Designing a nanobody against a DUF6922 protein

How can a binder cover exposed hydrophobic side chains while satisfying the charges around them? That is the problem posed by this largely helical site on a DUF6922 domain-containing protein from the FCB group of bacteria. Every structure and every change in binding below is computed, not measured.

Target: MKRVKPVLRRTLFWDVSFDGIDYESNARFVIGRVLGRGNFEDWKELCRYYGLDRIRDEALQLRYMDKITLSFCKAIFDIPEERFRCCNTDPSIKKLWNY

Starting nanobody: QVQLQESGGGLVMTGGSLRLSCAVSGRTDKIKSIAWFRQAPGKEREFVSGMSWSSGRTYSADSVKDRFTISRDKTKNTVYLQMNSLKPEDTAVYYCAAFEITYDEDTGNRILIAYWGQGTQVTVSS

This is the structural model for those sequences.
């Protein structure tokens, strides 16, 4: 239960209080930031702390993911693009925003 | 332990082709997947193309999927990246990586371990 906090680069979290990050309640935020901007050392810490299964589940729920990161996640998790929230644009909502 | 050695890089003209090789040695029985990454100056490593070791299913970044093909020779434990229609933006150091799924001793979580090659330079000139 009491896990050693992940050792992540402070520069990943320029927009929040780094020392105040609650890695349990803010998992999706932390995972999304490391997936989008982290290096492989950050990724290793993410895996150690959250585990691949939690990372997969949270990645599927991210609203935004760049194409390169998405391709990497598809390859690592062997999951089709349609399962990712960021790729599942609702056409009716999109039309409403355009009108 | 897994060791990876890339080869096949070099200088090529725009529109040209190169084939990169990644020789895999050591304990290969636990490899989950093999992938190519690249790193341009001043940028982070980015995924290019990967292959599941057991199924042979491949995945490629959208920017290269029509031009690059990953393949493998099981008898030689060698993975290839065939790169066609090369562009100056493809200039980078190309790395191959082998991924293994294991368990973290302290947490019991499933984790991904990566083994990296030393990289091979690809330079595409106009």
């Amino acid at each position: 239960m009491k896990r050693v906090k992940p050792v992540l680069r402070r520069t990943l979290f320029w927009d929040v209080s780094f020392d105040g990050i609650d890695y349990e309640s803010n998992a999706r935020f932390v995972i999304g930031r490391v997936l989008g901007r982290g290096n492989f050392e950050d990724w290793k810490e993410l895996c150690r702390y959250y585990g691949l299964d939690r990372i997969r589940d949270e990645a599927l729920q991210l609203r935004y993911m760049d194409k390169i990161t998405l391709s990497f996640c598809k390859a690592i998790f062997d999951i089709p693009e349609e399962r990712f929230r960021c790729c599942n644009t609702d056409p009716s909502i999109k039309k409403l925003w355009n009108y | 332990q897994v060791q990876l050695q890339e080869s096949g890089g070099g200088l090529v003209m725009t529109g040209g082709s190169l084939r990169l090789s990644c020789a895999v040695s050591g304990r290969t029985d636990k490899i989950k997947s093999i992938a190519w990454f690249r790193q341009a100056p001043g940028k982070e490593r980015e995924f290019v193309s990967g292959m599941s070791w057991s199924s042979g299913r491949t995945y490629s970044a959208d920017s290269v999927k029509d031009r690059f093909t990953i393949s493998r020779d099981k008898t030689k434990n060698t993975v290839y990246l065939q790169m066609n229609s090369l562009k100056p933006e493809d200039t980078a150091v190309y790395y191959c990586a082998a991924f293994e799924i294991t368990y973290d001793e302290d947490t019991g979580n499933r984790i991904l371990i990566a083994y990296w090659g030393q990289g091979t330079q690809v330079t595409v000139s106009s």

Numbering runs sequentially along each chain, without an antibody scheme. Initially, the binder's framework residues F37, F47 and W116 cover the target's F72 and F40. Its CDR2 loop meets target D78, while CDR3 runs across target W43, L52 and I76. Each step edits the reference, meaning the best design so far, and is compared with it.

1. Judge D104P, in CDR3: does predicted binding drop? Yes, it drops. The binder's D104 only grazes target R48, and with proline the complex cannot be modelled reliably. Proline removes a negative charge and restricts the backbone, and either could matter.

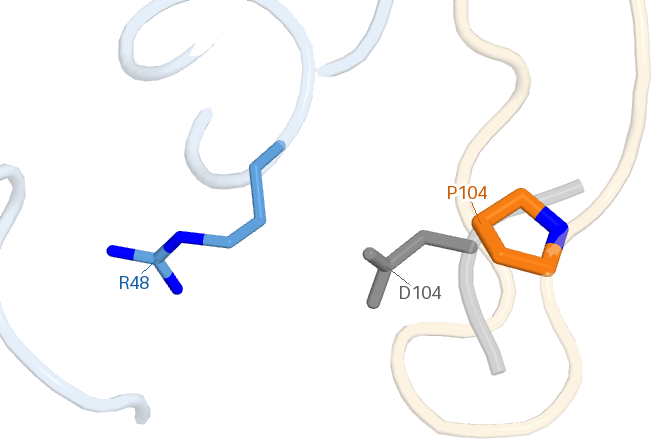
D104P near target R48, with the old side chain in gray, the new one in orange and target residues in blue. Only one of the repeated predictions is pictured each time, with dashes for its possible hydrogen bonds; the description keeps to bonds found in a majority of the models.

2. Should Y59N, in CDR2, count as a predicted downgrade? No, it is essentially a lateral move. The tyrosine rests against target K74, A75 and D78 and hydrogen-bonds to D78. Asparagine keeps only the K74 and A75 contacts, so that bond seems dispensable. The reference stays.

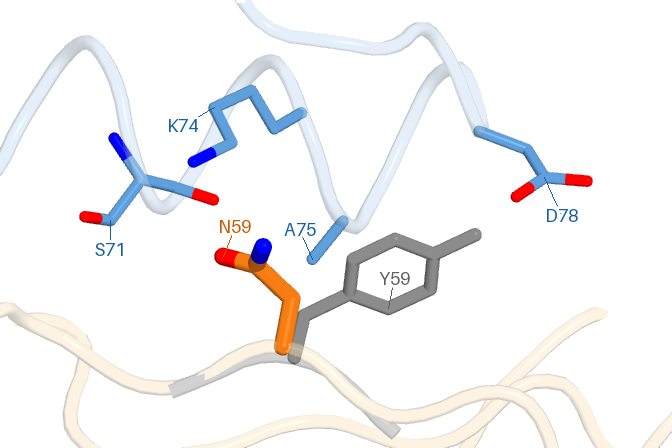
Y59N beside target S71, K74, A75 and D78.

3. Assume Y59S is introduced. Is binding predicted to drop? No, it stays level. Serine gives up target K74 and D78, but touches A75 and hydrogen-bonds to the backbone of S71. Elsewhere, contacts are both gained and lost. A small polar residue apparently suffices, though the reference keeps Y59.

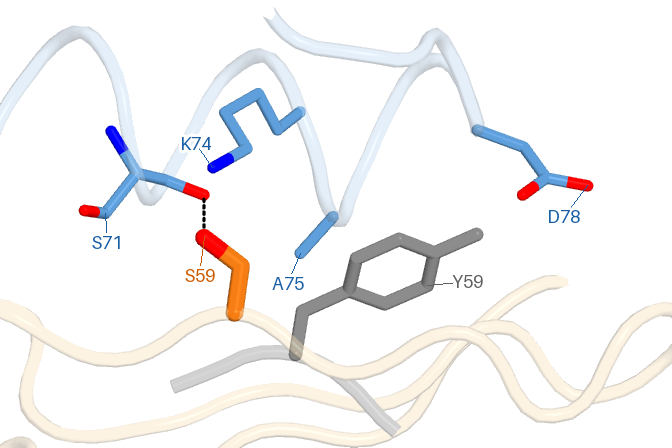
Y59S beside target S71, K74, A75 and D78.

4. Take R57N in CDR2 with F99M and T107E in CDR3: does predicted binding fall? Yes, steeply. In the reference, R57 forms a salt bridge with target D78, F99 lies against target I76, and T107 touches target R3 and hydrogen-bonds to the R48 backbone. The variant has no trustworthy placement. Losing the salt bridge or the ring could hurt, but the three edits cannot be separated.

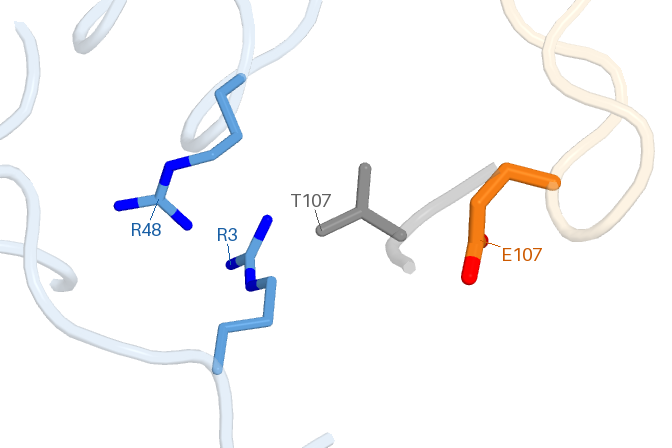
T107E near target R3 and R48, with the variant laid onto the earlier design's pose.

5. Is D104F a predicted downgrade? Yes, it is. A large nonpolar ring replaces the acid that skims target R48, and the binding arrangement becomes uncertain. Like proline, phenylalanine removes the charge, which may contribute.

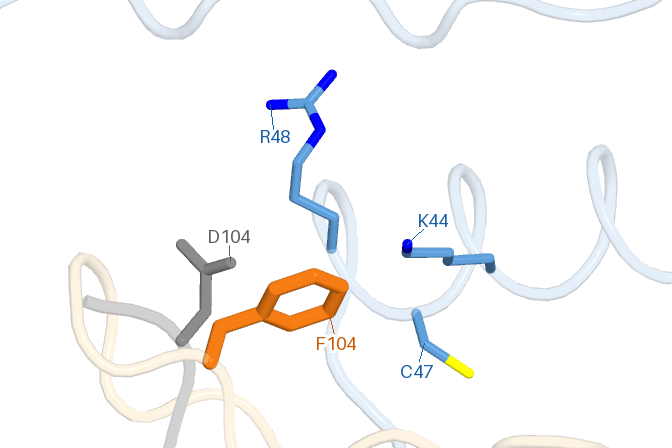
D104F near target K44, C47 and R48.

6. Suppose CDR3 receives Y103R. Is binding predicted to weaken? No, it is predicted to rise. Neither side chain makes steady contact with the target, so the contacts do not explain the gain. This variant becomes the reference.

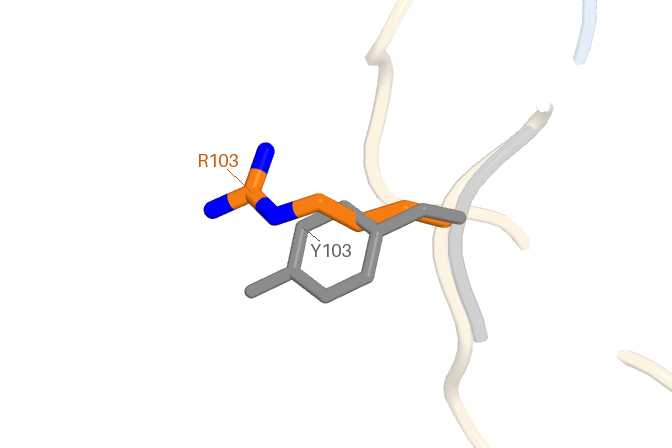
Y103R, with no target residue close enough to draw.

7. Consider Y59L: does modelled binding drop? Yes, sharply. The tyrosine touches target K74 and A75 and hydrogen-bonds to D78, whereas the leucine variant finds no dependable position. Tyrosine, asparagine and serine all offer a polar group, so a purely hydrophobic side chain may suit this charged edge poorly.

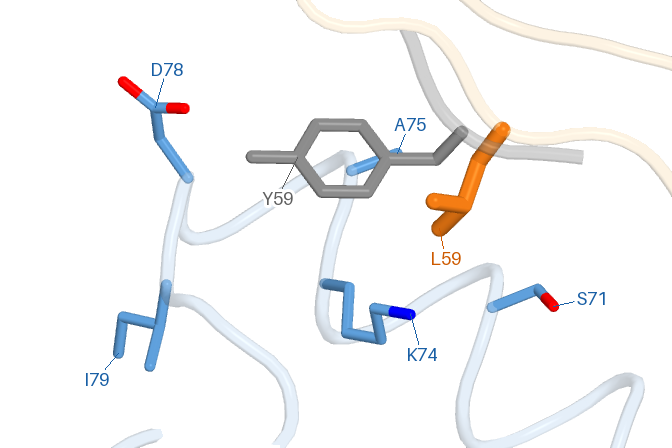
Y59L beside target S71, K74, A75, D78 and I79.

8. Would D104E be a computed downgrade from the reference? Yes, it would. The longer acid makes fuller contact with target R48, and binder S52 gains a hydrogen bond to target D78, so the contacts do not account for the loss. Charge alone is evidently not enough. With all three replacements faring worse, aspartate may help shape the loop.

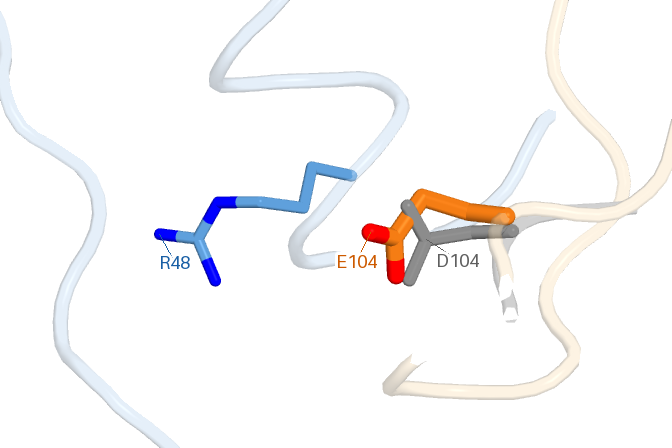
D104E beside target R48.

9. Assume A114P is made, late in CDR3. Is binding expected to drop? No, it is expected to rise. Both residues sit against target F40. Binder F37 now reaches F40 too, and S52 engages target D78, although I101 leaves target L52. Proline may stiffen the loop's base in a useful shape. The edit is carried forward.

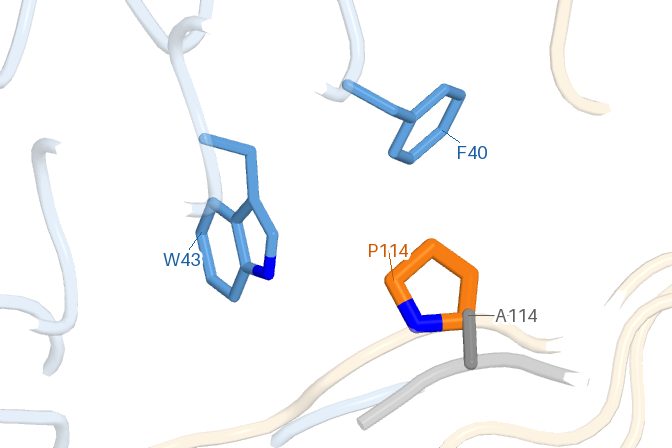
A114P near target F40 and W43.

10. Judge S52R, in CDR2: does predicted binding decline? Yes, it declines. Serine hydrogen-bonds to target D78. Arginine still touches D78 but bonds to the target's I76 backbone instead. Binder S55 also loses its bond to D78, and F99 leaves target F72, possibly outweighing the contacts gained elsewhere. The reference keeps serine.

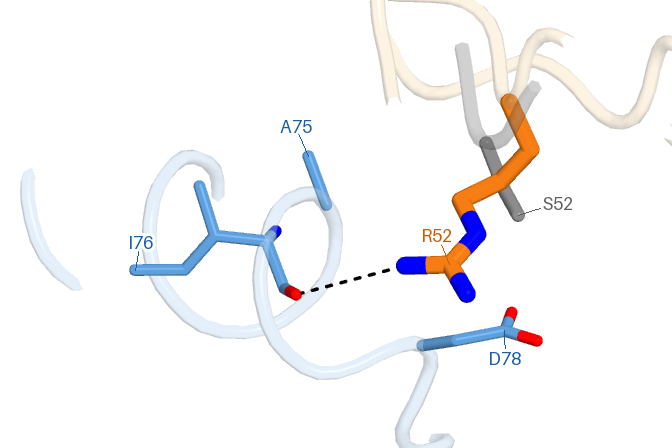
S52R beside target A75, I76 and D78.

11. Do R57K, F99V and L112Y together make a predicted downgrade? Yes, a large one, with no credible model of the complex. In the reference, R57 pairs with target D78, F99 contacts target F40 and F72, and CDR3's L112 nestles among target W43, L52 and I76. Valine might leave a gap and tyrosine might crowd the patch, but no single edit can be blamed.

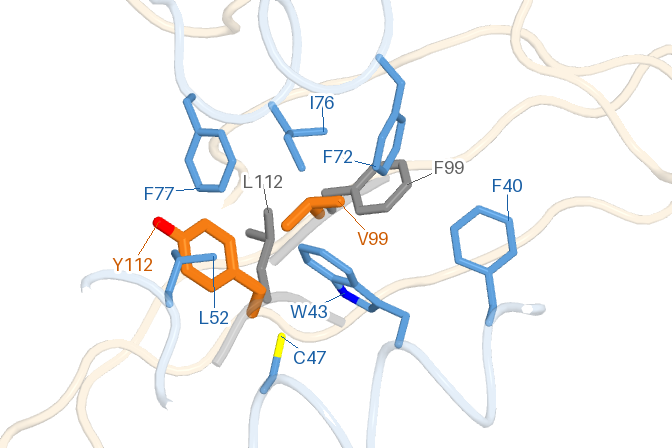
L112Y and F99V near target F40, W43, L52, F72 and I76, with the variant laid onto the earlier design's pose.

12. Suppose S33V and I34V, in CDR1, are combined with S52R. Is binding predicted to drop? No, it is predicted to improve. S33 only brushes target A75 and I76, while valine settles against I76. Position 34 makes no steady target contact either way. R52 trades serine's bond to target D78 for hydrogen bonds to the backbones of A75 and I76. Since S52R alone fares worse, the CDR1 edits may help accommodate it. All three enter the reference.

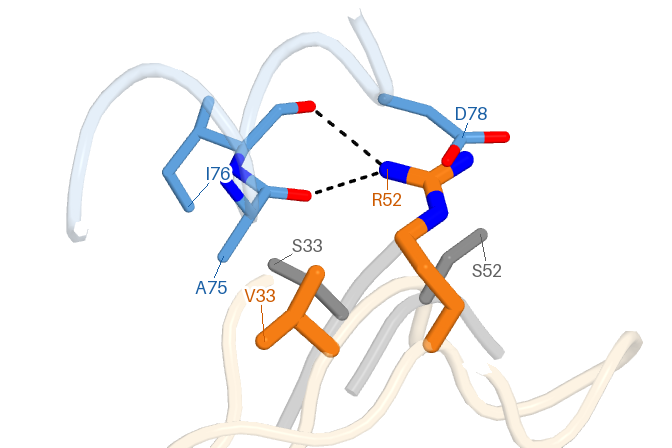
S52R and S33V beside target A75, I76 and D78.

13. Take V33F, T107D and N109S: does computed binding fall? Yes, a long way. Beforehand, V33 meets target I76, T107 lightly touches target R48, and CDR3's N109 hydrogen-bonds to the R48 backbone and rests on target G51. Afterwards, the placement is unreliable. Phenylalanine may be too bulky or serine too short, though neither is tested alone.

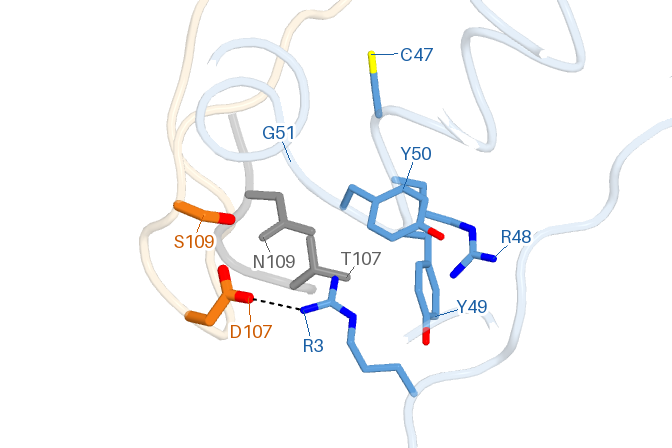
N109S and T107D near target R3, C47, R48, Y49, Y50 and G51.

14. Is the reversal R52S a predicted downgrade? Yes, it is. Binder S52 and S55 regain hydrogen bonds to target D78, but the bonds to the A75 and I76 backbones disappear. This isolates arginine's contribution: it is favored alongside V33 and V34, though not without them in step 10. Its value may lie in reaching both carbonyls at the end of the target's helix. R52 stays.

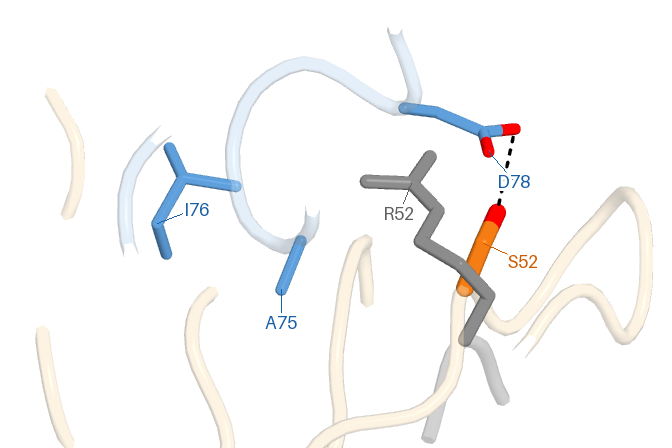
R52S beside target A75, I76 and D78.

15. Assume K32A is introduced in CDR1. Is binding predicted to drop? No, it stays about level. Neither residue steadily touches the target, consistent with a tolerant position. The reference is unchanged.

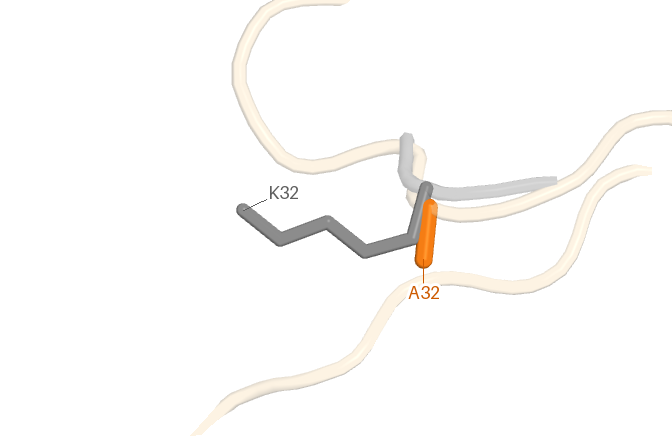
K32A, with no target residue close enough to draw.

16. Consider R52M, F99P and N109Q: does predicted binding suffer? Yes, severely, and the docked arrangement is in doubt. Methionine cannot supply R52's hydrogen bonds to the target backbone. Proline lacks the aromatic ring that spans target F40, F72 and I76, and glutamine lengthens the side chain that bonds to target R48. Any of these could contribute.

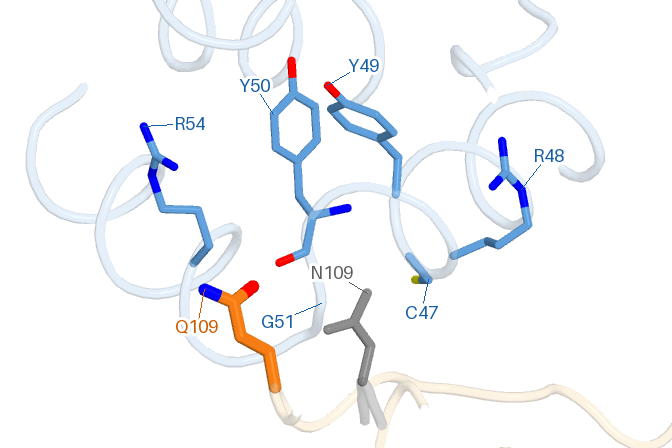
N109Q near target C47, R48, Y49, Y50, G51 and R54.

17. Do E100K, N109R and R110E, all in CDR3, amount to a predicted downgrade? Yes, they do. Position 100 has no steady target contact before or after. R109 loses the bond to the target's R48 backbone and approaches the like-charged target R3. E110 keeps the backbone bond to target L52 and avoids R110's unfavorable proximity to target R56, but replaces a salt bridge to target D53 with two neighboring acids. Repulsion is a plausible cause, though the edits are not separated.

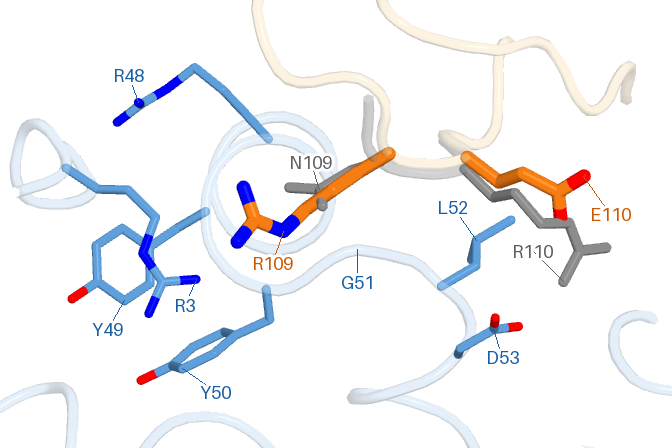
N109R and R110E near target R3, R48, G51, L52 and D53.

The best design overall comes from step 12 and carries S33V, I34V, S52R, Y103R and A114P. It is predicted to bind far better than the start, with a confidently modelled interface.

Final nanobody: QVQLQESGGGLVMTGGSLRLSCAVSGRTDKIKVVAWFRQAPGKEREFVSGMRWSSGRTYSADSVKDRFTISRDKTKNTVYLQMNSLKPEDTAVYYCAAFEITRDEDTGNRILIPYWGQGTQVTVSS

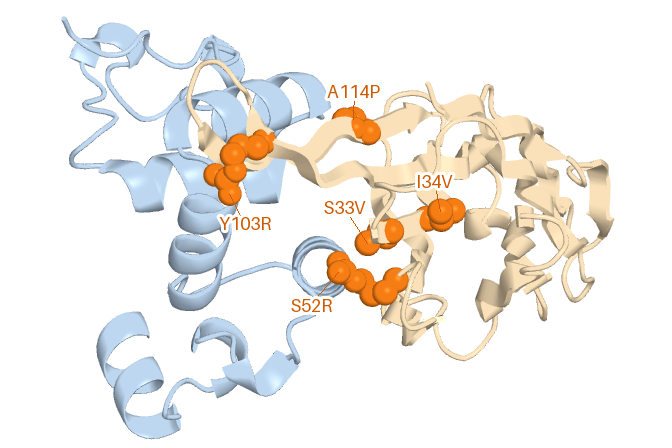
The final complex, with the target in pale blue, the binder in pale orange and side chains that differ from the start as orange spheres.

What does this target want? The predictions favor hydrophobic cover for its F40, W43, L52, F72 and I76, supplied by binder V33, F37, F47, F99, I101, L112 and W116. Around that patch, they favor designs with complementary charges: binder R57 with target D78, R110 with target D53, and E44 with target R9. Binder N109 and R110 add hydrogen bonds to the target backbone, as does R52, which is preferred only in company with V33 and V34. Most of these roles rest on modelled contacts or combined edits.

Single edits favor R103, D104 and P114 in the binder, along with a side chain bearing a polar group at 59. The predictions argue against leucine at 59 and against proline, phenylalanine or glutamate at 104. More tentatively, they discourage removing the aromatic ring at 99 or placing like charges beside target R3 and D53.